# Substitution analysis of a minibinder against a BFN domain-containing protein

The target was a bacterial BFN domain-containing protein.

Target sequence: MRQTAIRSRINLSGVPMQEEIIEVKIQKLIGLSPNGAAVFLQCPEKTFVIFIGSYEGEALARALQAEETPRPLTHDLIRSILIGFNLEIRQLVISQIIDGAFCATLILKRCDSESDELDNEVRIDTRPSDAFVLSARLDFPIHVTREVLDNVEDLTNIADSHIQLPDPPDFPGLGTDSSDESAPG

Starting binder sequence: MEGMTRKELKEYYKERVEEILEEFEKTGDYDKAKEELREVYEEAKENGIDDSQFFVVIEAAAEIIEEGAR

Structure prediction before any mutation:
């Protein structure tokens, strides 16, 4: 039976407006291997890591390296859909860790509303890996809640111990596009 | 590691991971670094650490070592 009482509208899962959120930046991405990739996220207090799948890691690596020439079809379509509904992505919030998995919410706002009340926000549950790719392509900030930040291990010393790479003969040998050509984009 | 709080045990093992990485940066000894990481993992489990967010420390270190060995 069709469940007309189930709102198929975009999920309003809650990061309370009053909860502290802290902006983080993707510092680096390493370990592009069949087993996945490590995304290092940094703020002034600490650096921590989120592991993502290998396909998602490849997508993120391509997005980070192609920021001057974004992949036009995928994010152009997403942007066109958002414009059609008068929405813009304001931020990603990584709000909880449940069973070892990070829960993330894209927060969108209606462009045609002058109110800044919570009811004007559209909240979409997402995997962090998908939202990282979108953030790299569409350039919106990533935040974490204080609760998440307090429950991740600080890897600042571990992340920084990798800083002293010498100048290799072929310096841009990082994971450029298409090591396995599995995803056009 | 009798007498240590859980928080103190995590910091102890995290410091050992940092030392393993420092040694790896100096020596390039991949096999030693991986074996020592395995030892830290097993000791942490035996000492009652079952927090999945802590073991991410060891996984991140392993990826750094793998990247450095390429």
């Amino acid at each position: 039976m069709r469940q007309t009482a189930i709102r198929s509208r975009i999920n309003l899962s809650g990061v309370p407006m009053q909860e502290e959120i802290i902006e983080v930046k993707i510092q680096k991405l390493i370990g592009l291997s069949p087993n996945g990739a490590a995304v290092f996220l940094q703020c002034p207090e600490k650096t921590f890591v989120i592991f993502i799948g290998s396909y998602e890691g490849e997508a993120l690596a391509r997005a980070l390296q192609a920021e001057e020439t974004p992949r036009p079809l995928t994010h152009d379509l997403i942007r066109s859909i958002l414009i059609g509904f008068n929405l813009e992505i304001r931020q990603l919030v990584i709000s909880q860790i449940i069973d070892g998995a990070f829960c993330a919410t894209l927060i969108l706002k209606r462009c045609d509303s002058e109110s800044d009340e919570l009811d004007n926000e559209v909240r979409i549950d997402t995997r962090p890996s998908d939202a990282f790719v979108l953030s790299a392509r569409l350039d919106f900030p990533i935040h974490v809640t204080r609760e998440v930040l307090d429950n991740v291990e600080d890897l600042t010393n571990i992340a920084d111990s990798h800083i002293q790479l010498p100048d290799p003969p072929d310096f841009p040998g990082l994971g450029t596009d298409s090591s396995d050509e599995s995803a056009p984009g | 590691m009798e007498g240590m709080t859980r928080k103190e045990l995590k910091e102890y093992y995290k410091e050992r991971v940092e030392e393993i990485l420092e040694e790896f940066e100096k020596t390039g000894d991949y096999d030693k670094a991986k074996e020592e990481l395995r030892e830290v993992y097993e000791e942490a489990k035996e000492n009652g650490i079952d927090d999945s967010q802590f073991f991410v420390v060891i996984e991140a270190a392993a990826e750094i070592i793998e990247e450095g060995a390429r």

All structures and binding effects were predicted by computation, and none was measured.

## 1. Q53→E and E59→K

The first mutant altered two residues in the binder's third helix: Q53, which lay against target I97, and E59, which lay against target F51. In silico, its affinity fell far below that of the baseline, the starting design. No reliable binding arrangement emerged. E53 may have been repelled by the nearby target E153, but either substitution could have been responsible.

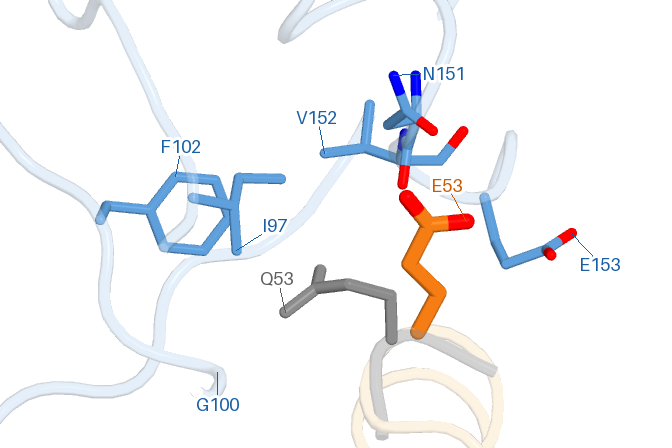
Q53→E overlaid on the earlier pose near target I97, V152 and E153, with the old side chain gray, the new one orange and target residues blue. Only one of the repeated predictions is pictured each time, with dashes for its possible hydrogen bonds; a bond that most other predictions lack is treated as absent in the text.

## 2. F54→Y and V56→Y

Binder F54 contacted target E153, and its helix neighbor V56 touched target V49 and F51. Together, the tyrosines were predicted to disfavor complex formation. The binder adopted a different pose, with Y54 hydrogen-bonding through its backbone to target E153 and Y56 meeting target L32 and F51. The bulk at position 56 may have prevented the original fit.

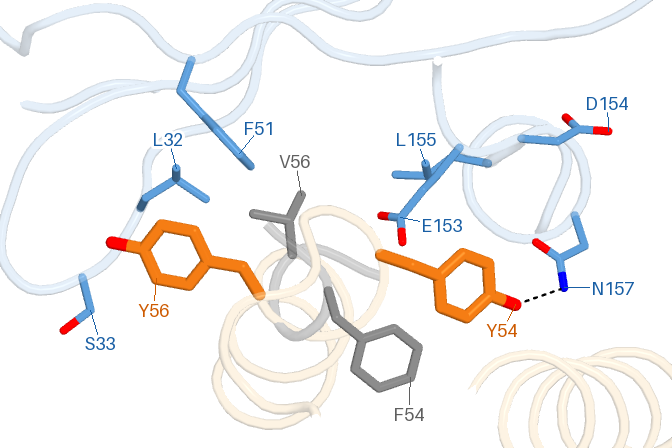
F54→Y and V56→Y near target L32, F51 and E153, with the old binder overlaid on the new pose.

## 3. E63→M and G68→A

Further along the third helix, E63 rested on target F51, while G68 had no lasting partner. The predicted binding advantage went to the mutant, which became the baseline. M63 reached target G31, A37, A38 and F51, and A68 met target I163. Methionine probably suited this nonpolar patch better than a carboxylate, and alanine may also have steadied the helix; their contributions were not separated.

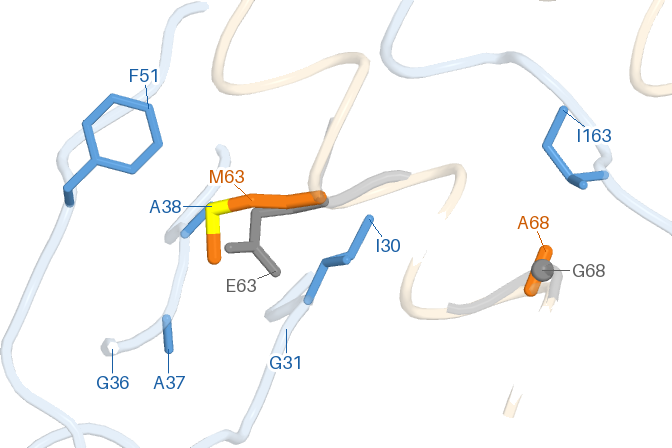
E63→M and G68→A with target G31, A37, A38, F51 and I163.

## 4. I64→L and A68→D

Binder I64 sat against target F40, I158 and I163, and A68 also touched target I163. The mutant's modelled affinity declined relative to the baseline. The pose shifted, and L64 exchanged target I163 for I30 and H162. D68 remained against target I163, where placing a charge on a hydrocarbon side chain was plausibly costly.

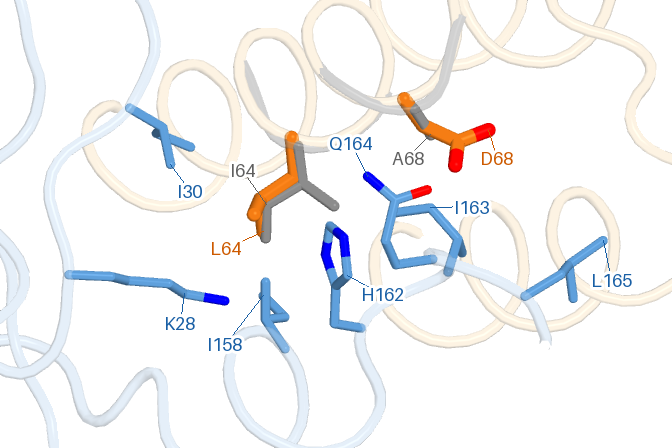
I64→L and A68→D near target I30, I158, H162 and I163, with the old binder overlaid.

## 5. K14→Y and M63→F

K14, in the binder's first helix, hydrogen-bonded to the backbone of target D154, while M63 covered the patch around target A38. The pair was predicted to disfavor complex formation strongly. Y14 bonded to target E153 instead, F63 stayed on the patch, and the binder shifted, parting its E18 from target N157 and I158. A rigid ring may have fitted less well than methionine, and losing a positive charge beside acidic target residues may also have mattered.

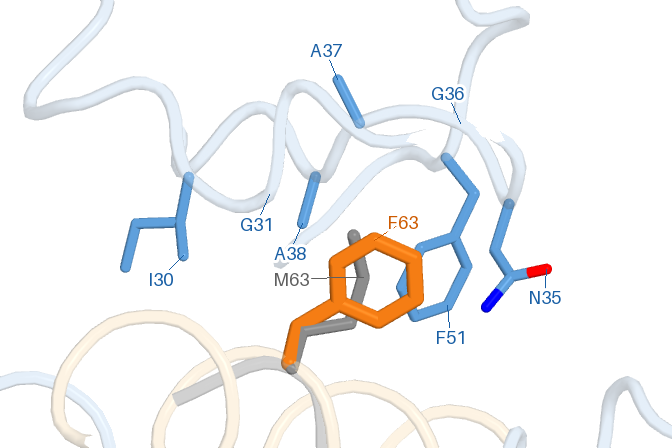
M63→F near target I30, A37, A38 and F51, with the old binder overlaid.

## 6. F24→Q and A60→S

F24, in the first helix, leaned on target I163, and A60, in the third, lightly contacted target F40, V49, F51 and L155. In predicted binding, the baseline had the advantage. Q24 only grazed target H162, and binder E25 and A68 also lost target I163. Both substitutions put polar groups into nonpolar surroundings, a likely source of the decline.

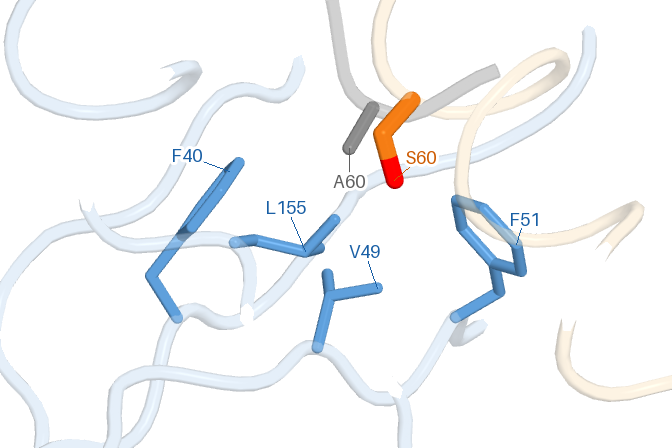
A60→S with target F40, V49, F51 and L155.

## 7. K26→R and E59→R

Binder K26 had no persistent target contact, whereas E59 lay against target F51. In silico, the mutant's affinity was on par with the baseline, which was retained. R26 stayed free and R59 kept the contact with target F51. Binder K10 and K14 gained salt bridges to target E153 without evident benefit.

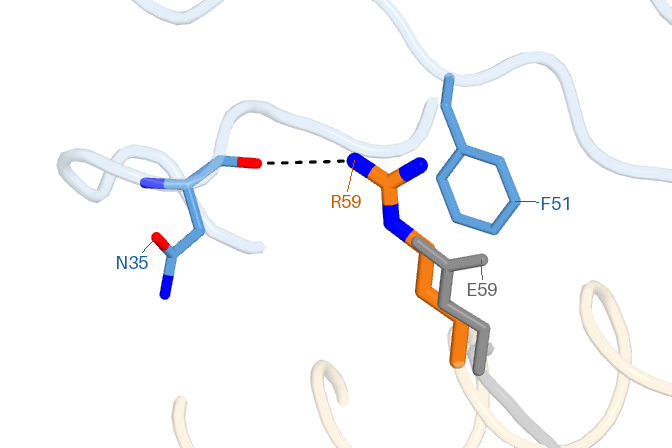
E59→R with target N35 and F51.

## 8. E18→L and A60→R

E18, in the first helix, hydrogen-bonded to target N157 and touched target I158; A60 faced the hydrophobic cluster around target F40. These substitutions were predicted to impair complex formation severely, and the binder could not be placed with confidence. A large, charged arginine probably found no room in that cluster, although leucine also removed the hydrogen-bonding group at position 18.

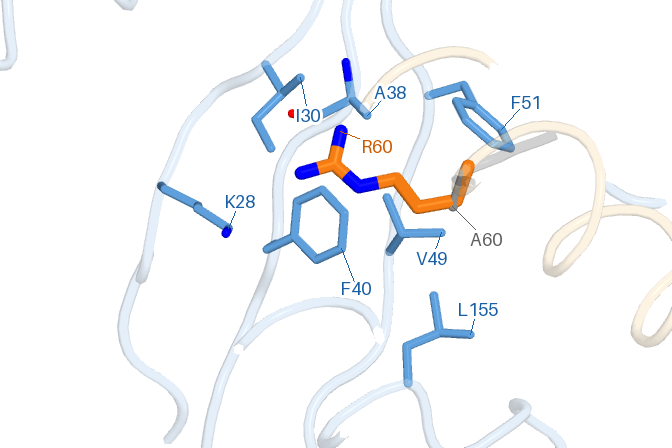
A60→R overlaid on the earlier pose, near target F40, V49, F51 and L155.

## 9. V56→A

Binder V56 rested against target F51. The computed binding comparison favored the mutant, which became the baseline. A56 preserved that contact, and binder Q53 gained one with target V152. The smaller side chain may have let the helix settle more comfortably, and alanine suits helices better than β-branched valine. The earlier decline with tyrosine was consistent with limited space here.

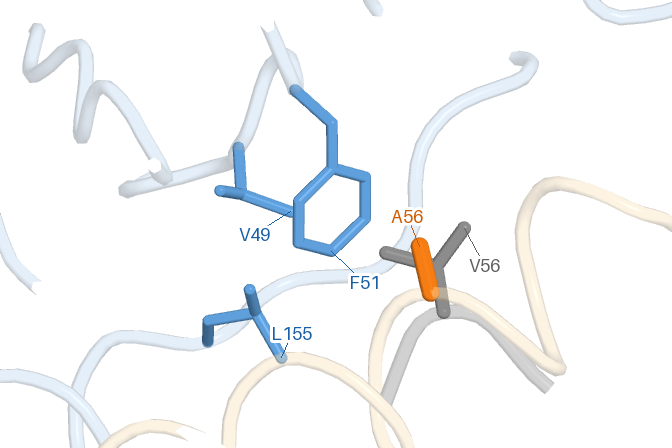
V56→A with target V49, F51 and L155.

## 10. S52→P

S52, at the start of the binder's third helix, brushed target G100. Modelled affinity was essentially unchanged, and the substitution was not kept. P52 sat more firmly against target G100, while binder Q53 lost target V152. Proline is often tolerated in a helix's first turn, which may explain the neutral result.

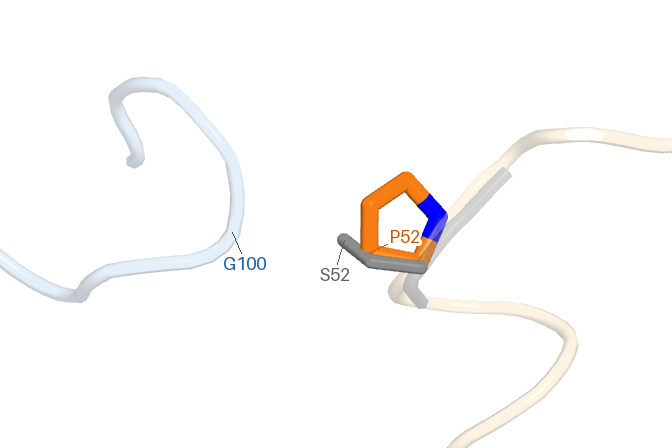
S52→P beside target G100, with the old binder overlaid.

## 11. E18→M and V57→I

Binder E18 bonded to target N157, and V57, in the third helix, contacted target E153 and L155. The pair was predicted to disfavor complex formation. Both new residues kept the same neighbors, but M18 lacked the hydrogen bond. That loss, or crowding by the larger isoleucine, could account for the decline.

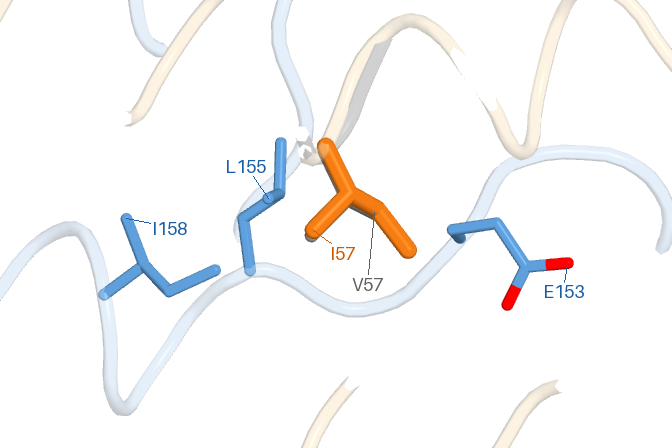
V57→I with target E153, L155 and I158.

## 12. R70→Q

The binder's C-terminal R70 made no steady contact with the target. Predicted binding was a tie, so the baseline stood. Q70 merely skimmed target S33, suggesting a peripheral position.

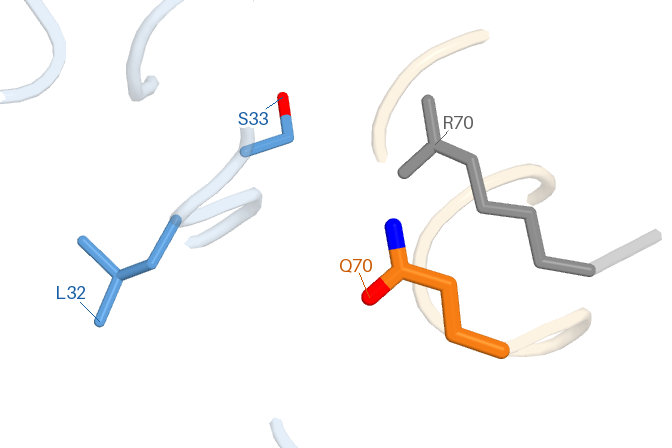
R70→Q near target L32 and S33.

## 13. M1→L

M1, in the binder's N-terminal loop, lay away from the target. In silico, the mutant's affinity matched that of the baseline, which was kept. L1 likewise found no partner, presumably being too distant to matter.

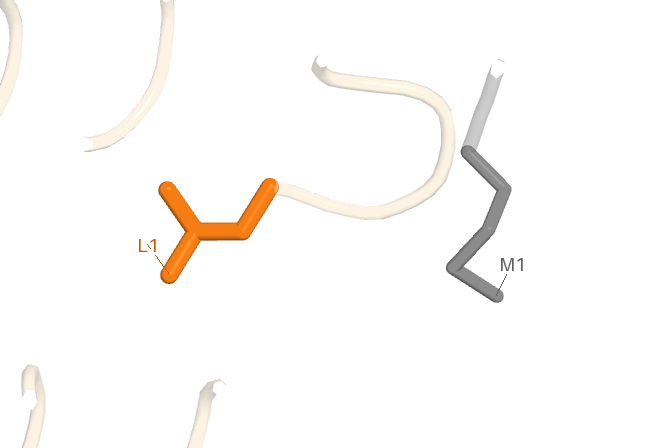
M1→L with the old binder overlaid and no target residue close enough to be drawn.

## 14. F54→M and E59→R

Binder F54 now only grazed target E153, while E59 still lay against target F51. The pair was predicted to favor complex formation and entered the baseline. M54 had no stable target contact, but R59 added a hydrogen bond to the backbone of target N35. Binder Q53 left target I97 and bonded to the backbone of target E153, and binder D51 no longer lay close to that like-charged residue. These polar changes plausibly helped, but since E59→R had been neutral in an earlier combination, neither substitution could be credited alone.

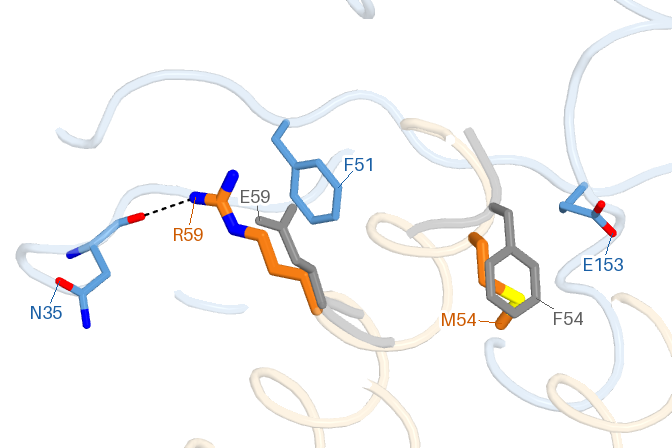
F54→M and E59→R with target N35, F51 and E153.

## 15. E67→A and R70→Q

E67, late in the binder's third helix, touched target I30 and hydrogen-bonded to the backbone of target G31; R70 lightly touched target S33. Predicted binding was level with the baseline, and neither substitution was kept. A67 made only glancing contacts and Q70 none that lasted, while binder I64 gained target I163. The lost hydrogen bond therefore appeared dispensable.

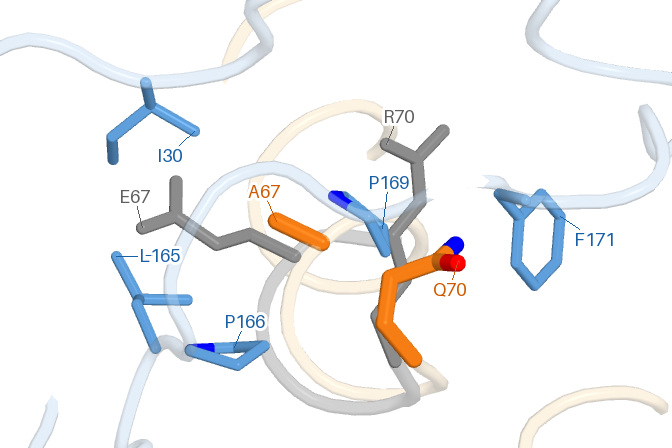
E67→A and R70→Q near target I30, L165 and P166, with the old binder overlaid.

## What the target favors

The best design was mutant 14, carrying F54→M, V56→A, E59→R, E63→M and G68→A. Its interface was modelled with confidence, and its predicted binding far exceeded that of the starting design.

Final binder sequence: MEGMTRKELKEYYKERVEEILEEFEKTGDYDKAKEELREVYEEAKENGIDDSQMFAVIRAAAMIIEEAAR

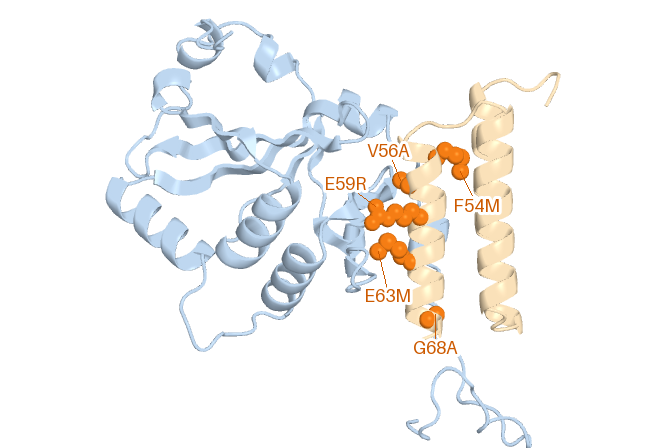
The final complex, with the target pale blue, the binder pale orange and the substituted side chains as orange spheres.

The predictions favored a close nonpolar fit along the binder's third helix. This meant small residues at 56 and 60 near target F51, valine at 57 against target L155, and flexible methionine at 63 across target I30, G31, A37, A38 and F51. Binder L21 and I64 covered target I158, and nonpolar residues at 24 and 68 appeared preferable near target I163.

Polar contacts bordered this core. Binder K10 and K14 formed salt bridges with target E153, E18 bonded to target N157, and Q53 and R59 bonded to the target backbone at E153 and N35, respectively. The termini and position 67 tolerated the changes tried.

The predictions argued against aromatic bulk at 56 or 63, polar or charged residues at 60, acidic residues at 53 or 68, and loss of the hydrogen bond at 18. These cautions all came from double mutants and remain inferences; of the retained substitutions, only V56→A showed a predicted benefit in isolation.